A minibinder against the NUDIX-family ADP-ribose pyrophosphatase YjhB

The starting design was a 63-residue minibinder that rested two helices and a strand against YjhB, a NUDIX-family ADP-ribose pyrophosphatase from Pseudonocardiaceae. All structures and binding outcomes here were computed rather than measured.

Target sequence: MPRNPGVGVIVRRGAQVLLGRREKAGESVSWSVPGGTLEDGESFEQAAVRELAEETGLQAAAATVFGLGLTPVEGGGTVWTAGALAHDVTGEPQVLATHEFTELAWFDPDALPEVLFGPTRFVLDRWAGRPSAASRVAYTLEAR

Starting design: MSEENSIRVFDLMAEASQSGPEERAALIAEARKIIEEHGTPMRLHVHDMLMAPPDLVIRRERN

Folding the sequences together gives this model.
Amino acid sequence: MPRNPGVGVIVRRGAQVLLGRREKAGESVSWSVPGGTLEDGESFEQAAVRELAEETGLQAAAATVFGLGLTPVEGGGTVWTAGALAHDVTGEPQVLATHEFTELAWFDPDALPEVLFGPTRFVLDRWAGRPSAASRVAYTLEAR
Amino acid sequence: MSEENSIRVFDLMAEASQSGPEERAALIAEARKIIEEHGTPMRLHVHDMLMAPPDLVIRRERN
């Protein structure tokens, strides 16, 4: 069965972005943007707001998709991934999805951690306007 | 929806976003047909984007 698409969420505080630390048994530590797989019938924007709330407790009034691409998955194959910017965010980040993250932290975009999980690199590159070397196809979405 | 069909849909949307009204309508109709014939969870989101105002620009990046 084809995999539902995913969304990675950019949350800004000043110049910094929010990442979650992942620690899985048998794997090295990695960092990821909040996000997840779309539910059936869900838009990318709805998924961004929902996943942010579920994983961190942060409440976003809206989200805007700025990029979309076909990203590789471990073991082969690809999945569609959107990058979305959260707007009008309130609250303080809390680690609510303890099976996903052990820590949430703010990072300067110039000092990102070395190891990024899943499509996080794609999302951050699209946000920064950097080329997506790994994706087979990518799109930028802009208001005119 | 197959990988090929989903790329086709987004390419049509990108072209439509940069086209005049008649070409835009034809391109959106072609994309909608693919979505309707091959539907997936992506289907609903793409439908919402097709209903967006014509001031959204979608650009394909080089591979």

The binder's first helix laid Ile7 and Phe10 on a hydrophobic sheet surface formed by target Leu68, Leu70, Trp80, Val137 and Tyr139. Its third helix reached target Gly41, Phe44 and Trp80. Binder residues 55 to 61 paired, backbone to backbone, with the target's last strand and its terminal Arg144.

Step 1. Predicted binding verdict, Asp55Ile in the binder: much worsened. Loop residue Asp55 had made a backbone hydrogen bond with target Arg144, and the variant could not be placed reliably. A branched, nonpolar side chain may have suited this loop poorly.

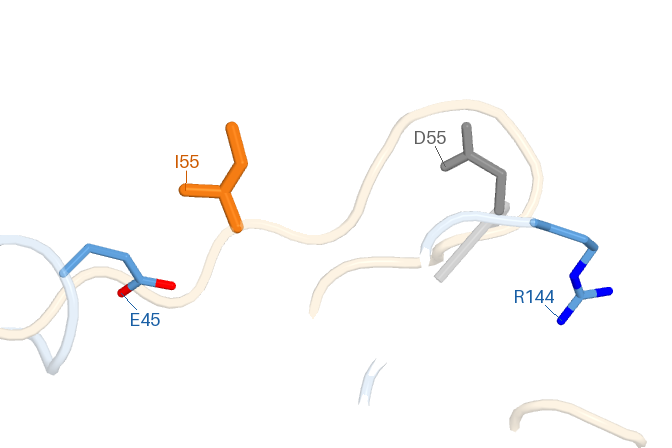
Asp55Ile laid onto the earlier pose, with the old side chain gray, the new one orange, and target Glu45 and Arg144 blue. These views use one predicted model apiece and draw its polar contacts as dashes; the text follows the consensus of the predictions, so the two can differ.

Step 2. In this binder, Ile58Thr sharply reduced predicted binding. Ile58, on the strand, had rested against target Tyr139, whereas the variant found no dependable position. Threonine kept the branching but probably offered too little hydrophobic surface.

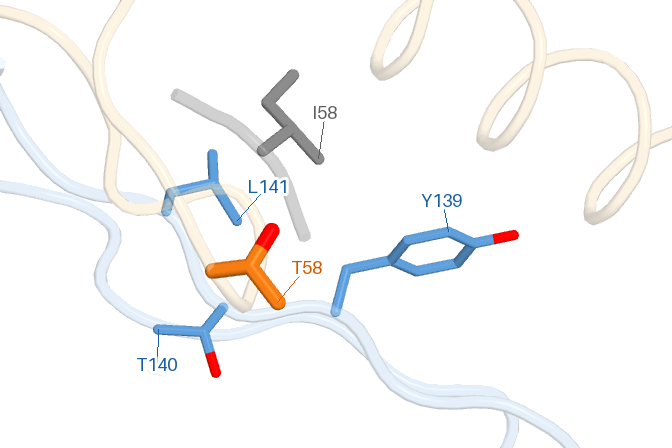
Ile58Thr laid onto the earlier pose, with target Tyr139, Thr140 and Leu141.

Step 3. Variant Asp11Phe was predicted to be strongly affinity-lowering. Asp11, in the first helix, had hydrogen-bonded to target Tyr139. A phenyl ring cannot make that bond, which may explain why the binder's placement became uncertain.

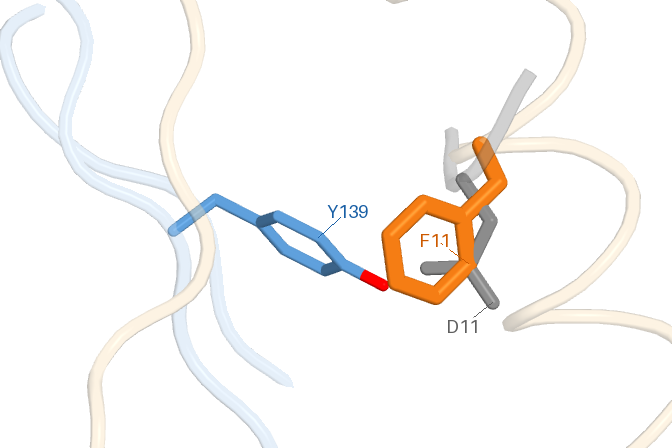
Asp11Phe beside target Tyr139.

Step 4. The model said Ile7Phe greatly weakened the interface. Ile7 had nestled among target Leu70, Trp80 and Val137, and no convincing complex emerged after the replacement. The ring was plausibly too bulky for that space.

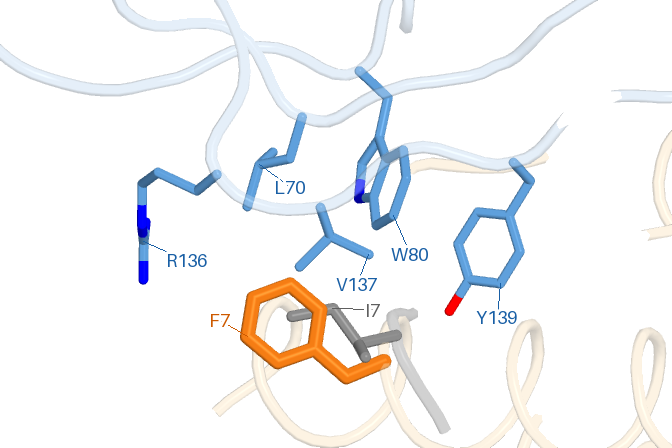
Ile7Phe with target Leu70, Trp80, Arg136, Val137 and Tyr139.

Step 5. Within the binder, Ile58Ala greatly decreased computed affinity. The variant had no trustworthy placement. As with threonine, the likely cause was loss of the nonpolar bulk that had covered target Tyr139.

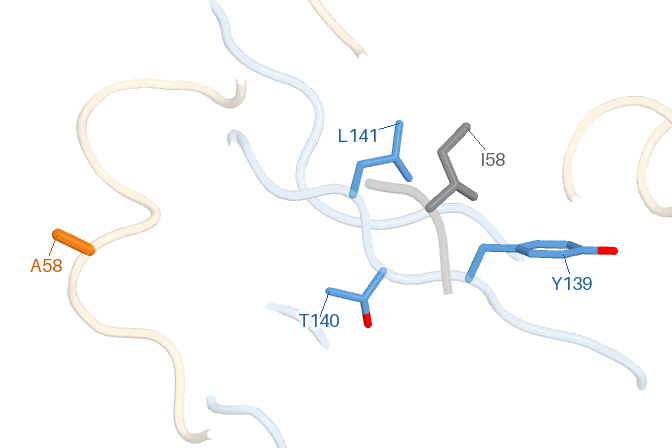
Ile58Ala overlaid on the earlier pose, near target Tyr139, Thr140 and Leu141.

Step 6. After Leu44Ser, predicted affinity roughly held. In the third helix, leucine's contact with target Gly41 gave way to a serine hydrogen bond to that residue's backbone, while binder Met49 left target Leu141. Gains and losses may have balanced, and the starting design remained the current lead.

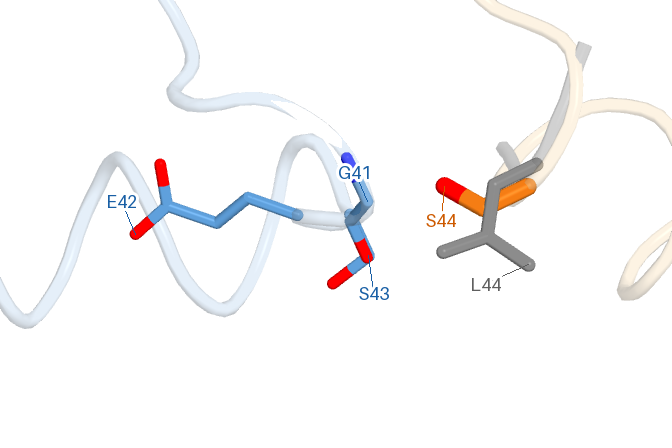
Leu44Ser with target Gly41, Glu42 and Ser43.

Step 7. The modelled binding verdict on Phe10Val was an improvement, and the variant became the current lead. Valine kept the first helix's contacts with target Trp80 and Tyr139 but no longer reached Leu68. These contacts did not explain the gain.

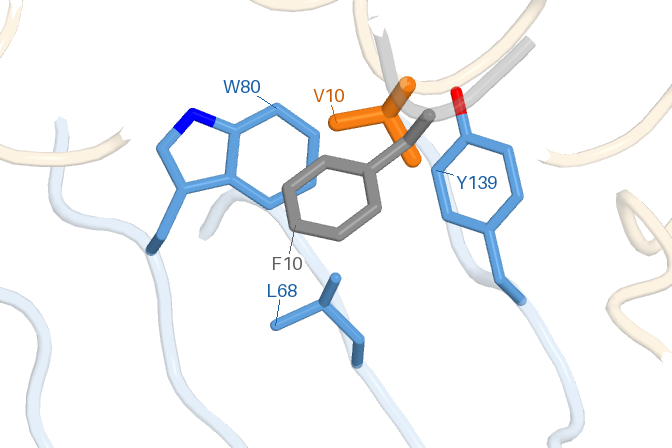
Phe10Val facing target Leu68, Trp80 and Tyr139.

Step 8. In the current lead, Asp55Glu severely reduced expected binding. The backbone bond to target Arg144 disappeared, the glutamate found no lasting partner, and the binder sat differently. Since the charge was unchanged, side-chain length probably mattered to this loop.

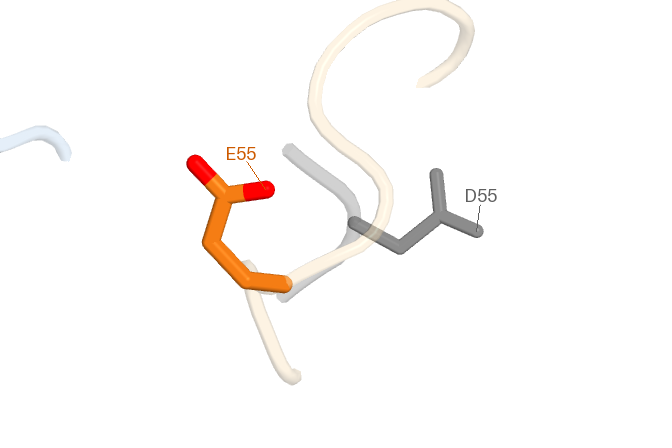
Asp55Glu with the old binder laid onto the new pose and no target residue near enough to draw.

Step 9. Variant Arg59Leu was modelled as strongly affinity-lowering. Arg59 had paired with target Thr140 through the strand backbone, and the variant could not be positioned with confidence. Leucine can form the same backbone bond, so that contact alone did not account for the loss.

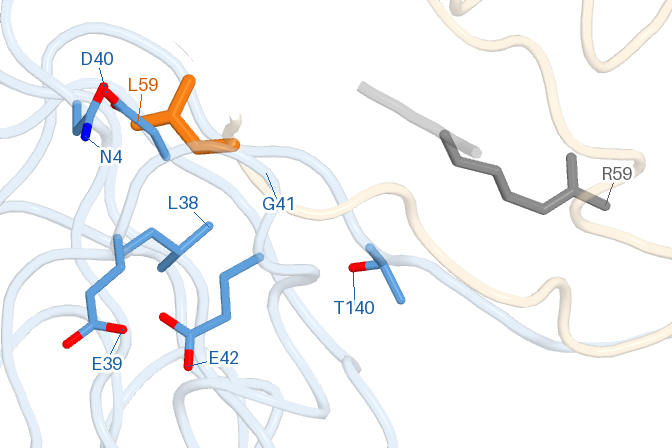
Arg59Leu laid onto the earlier pose, with target Asn4, Leu38 to Glu42, and Thr140.

Step 10. According to the model, Pro53Arg strengthened the interface, and it joined Val10 in the current lead. The loop proline had made no consistent contact, and arginine only grazed target Ala143. Elsewhere, binder Ala14 gained contact with target Tyr139, and binder Met49 with target Val65. Removing the rigid proline may have let the helices settle better.

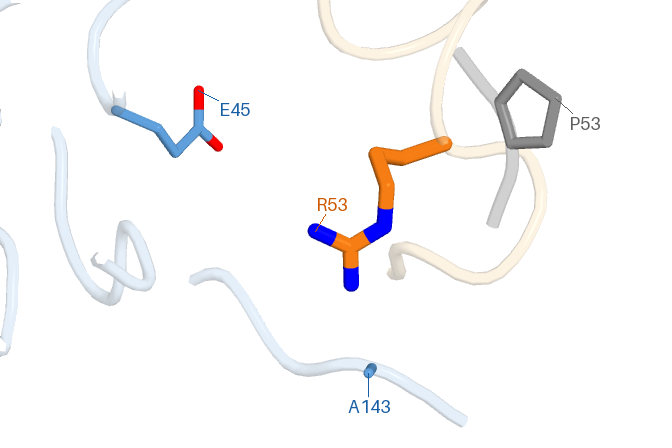
Pro53Arg near target Glu45 and Ala143.

Step 11. The Arg59Pro replacement greatly decreased the binder's predicted affinity. No reliable arrangement remained. Proline lacks a backbone amide hydrogen and distorts strands, so it probably broke the pairing with target Thr140, though the leucine result suggested that losing arginine also mattered.

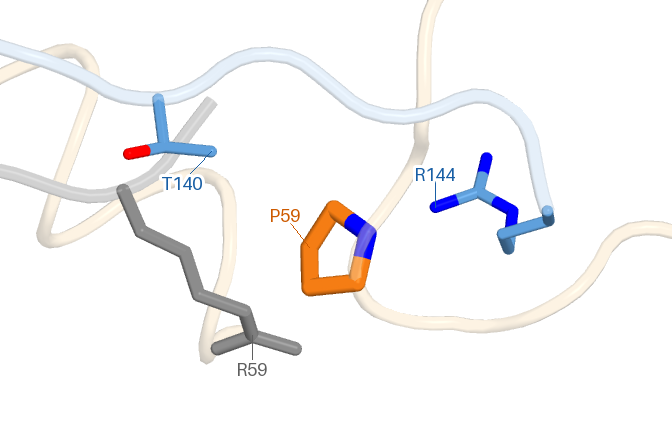
Arg59Pro overlaid on the earlier pose, with target Thr140 and Arg144.

Step 12. As a result of Val10Phe, computed affinity increased, and the current lead now combined the original Phe10 with Arg53. Valine had by then also reached target Leu68, so both side chains touched Leu68, Trp80 and Tyr139. In the third helix, binder Met42 moved from target Trp80 to Asn4 and Leu38, and binder His45 from target Pro5 and Leu38 to Gly41. This reversal of step 7 suggested that the preferred size at position 10 depended on the residue at 53.

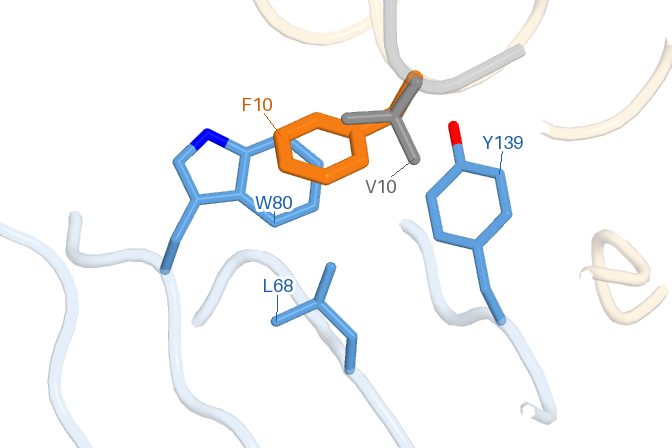
Val10Phe facing target Leu68, Trp80 and Tyr139.

Step 13. Predicted binding verdict, Arg53Tyr: much worsened. In the current lead, Arg53 had formed a salt bridge with target Glu45, which tyrosine merely brushed. The third helix also lost the contacts gained in step 12, although it picked up others. Losing the charge pair was a likely cause.

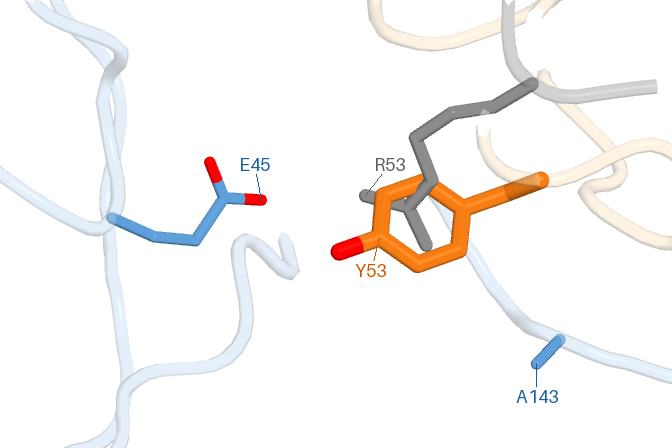
Arg53Tyr near target Glu45 and Ala143.

Step 14. In this binder, Asp11Ile greatly reduced modelled binding. Isoleucine still touched target Tyr139 but could not hydrogen-bond to it. Despite new contacts elsewhere, binder Glu3 lost its salt bridge to target Arg136, and binder Ser6 released target Trp80. Together with step 3, this pointed to a need for a polar partner for Tyr139.

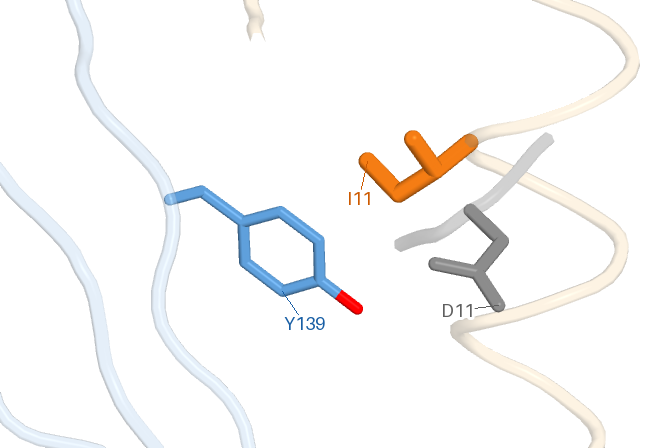
Asp11Ile beside target Tyr139.

Step 15. Variant Arg60Val was predicted to be affinity-lowering. On the strand, arginine had spanned target Val137 and Tyr139, while valine reached only Tyr139. The first helix gained some contacts but lost others, including the hydrogen bond from binder Ser6 to target Trp80. The longer side chain probably covered this surface better.

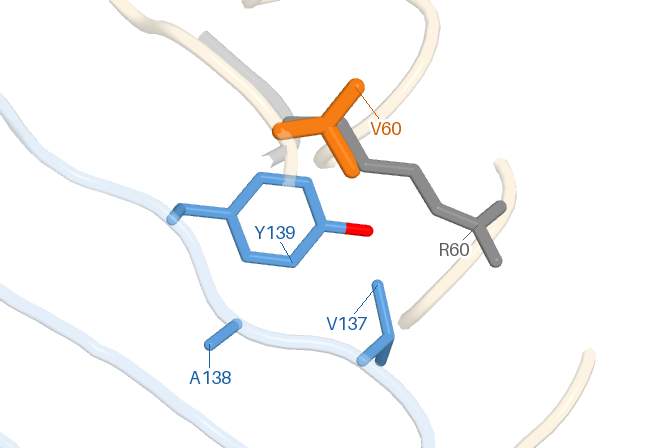
Arg60Val with target Val137, Ala138 and Tyr139.

Step 16. The model said Phe10Tyr left the interface about as strong, and the replacement was not kept. Both rings lay against target Leu68, Trp80 and Tyr139, although binder Glu61 lost its contact with Tyr139. The added hydroxyl appeared to be tolerated without contributing.

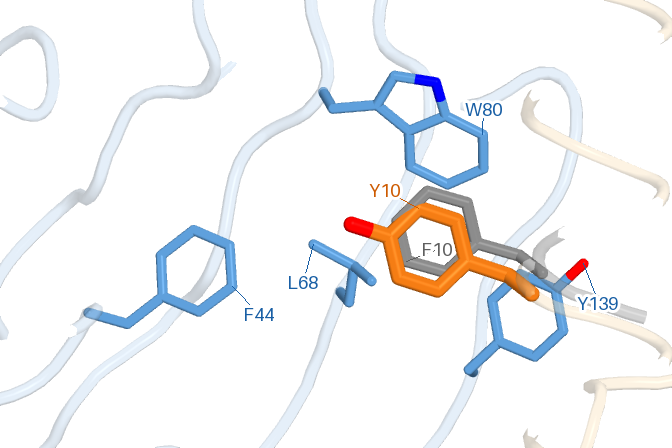
Phe10Tyr among target Phe44, Leu68, Trp80 and Tyr139.

Step 17. Within the binder, Asp55Asn increased predicted affinity and was carried into the current lead. The backbone bond with target Arg144 persisted, and binder Met1, Glu3 and Ser6 gained packing against target Trp80, Arg136 and Leu70, respectively. Asparagine is close to aspartate in shape and may have preserved a loop geometry that isoleucine and glutamate did not. The local contacts did not show why removing the charge helped.

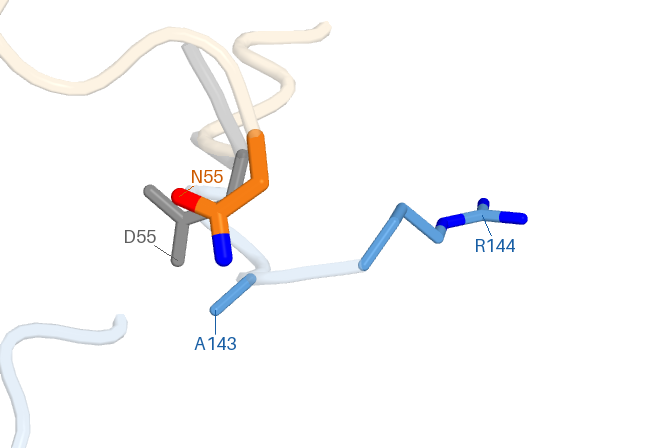
Asp55Asn beside target Ala143 and Arg144.

The best design overall was Pro53Arg+Asp55Asn, with position 10 back at phenylalanine. It was predicted to bind far better than the start, with a confidently modelled interface.

Final design: MSEENSIRVFDLMAEASQSGPEERAALIAEARKIIEEHGTPMRLHVHDMLMARPNLVIRRERN

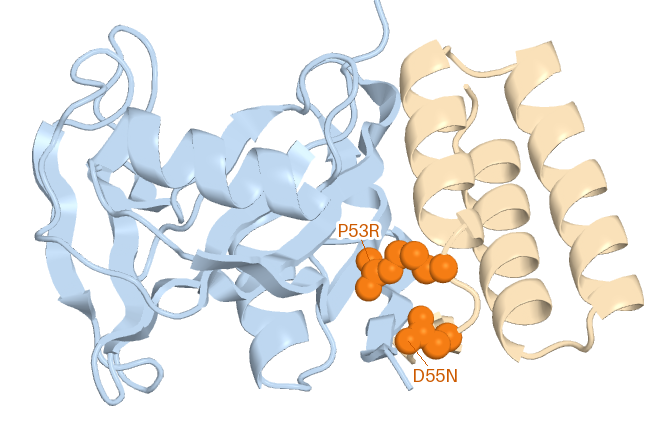
The final complex, with the target pale blue, the binder pale orange, and the Pro53Arg+Asp55Asn side chains as orange spheres.

The predictions favored a binder that covered the target's hydrophobic sheet around Trp80 and Tyr139 while pairing with its last strand. In the binder's first helix, that meant isoleucine at 7, a hydrogen-bonding aspartate at 11 and a hydrophobic residue at 10, where phenylalanine or tyrosine did best alongside Arg53. On the binder's strand, they favored a substantial nonpolar side chain at 58 and arginines at 59 and 60. The preceding loop did best with arginine at 53, within reach of target Glu45, and a short polar residue at 55, preferably asparagine. Position 44 accepted either leucine or serine.

The predictions argued against a bulky ring at binder positions 7 or 53, nonpolar residues at 11, isoleucine or glutamate at 55, smaller side chains at 58 or 60, and leucine or proline at 59.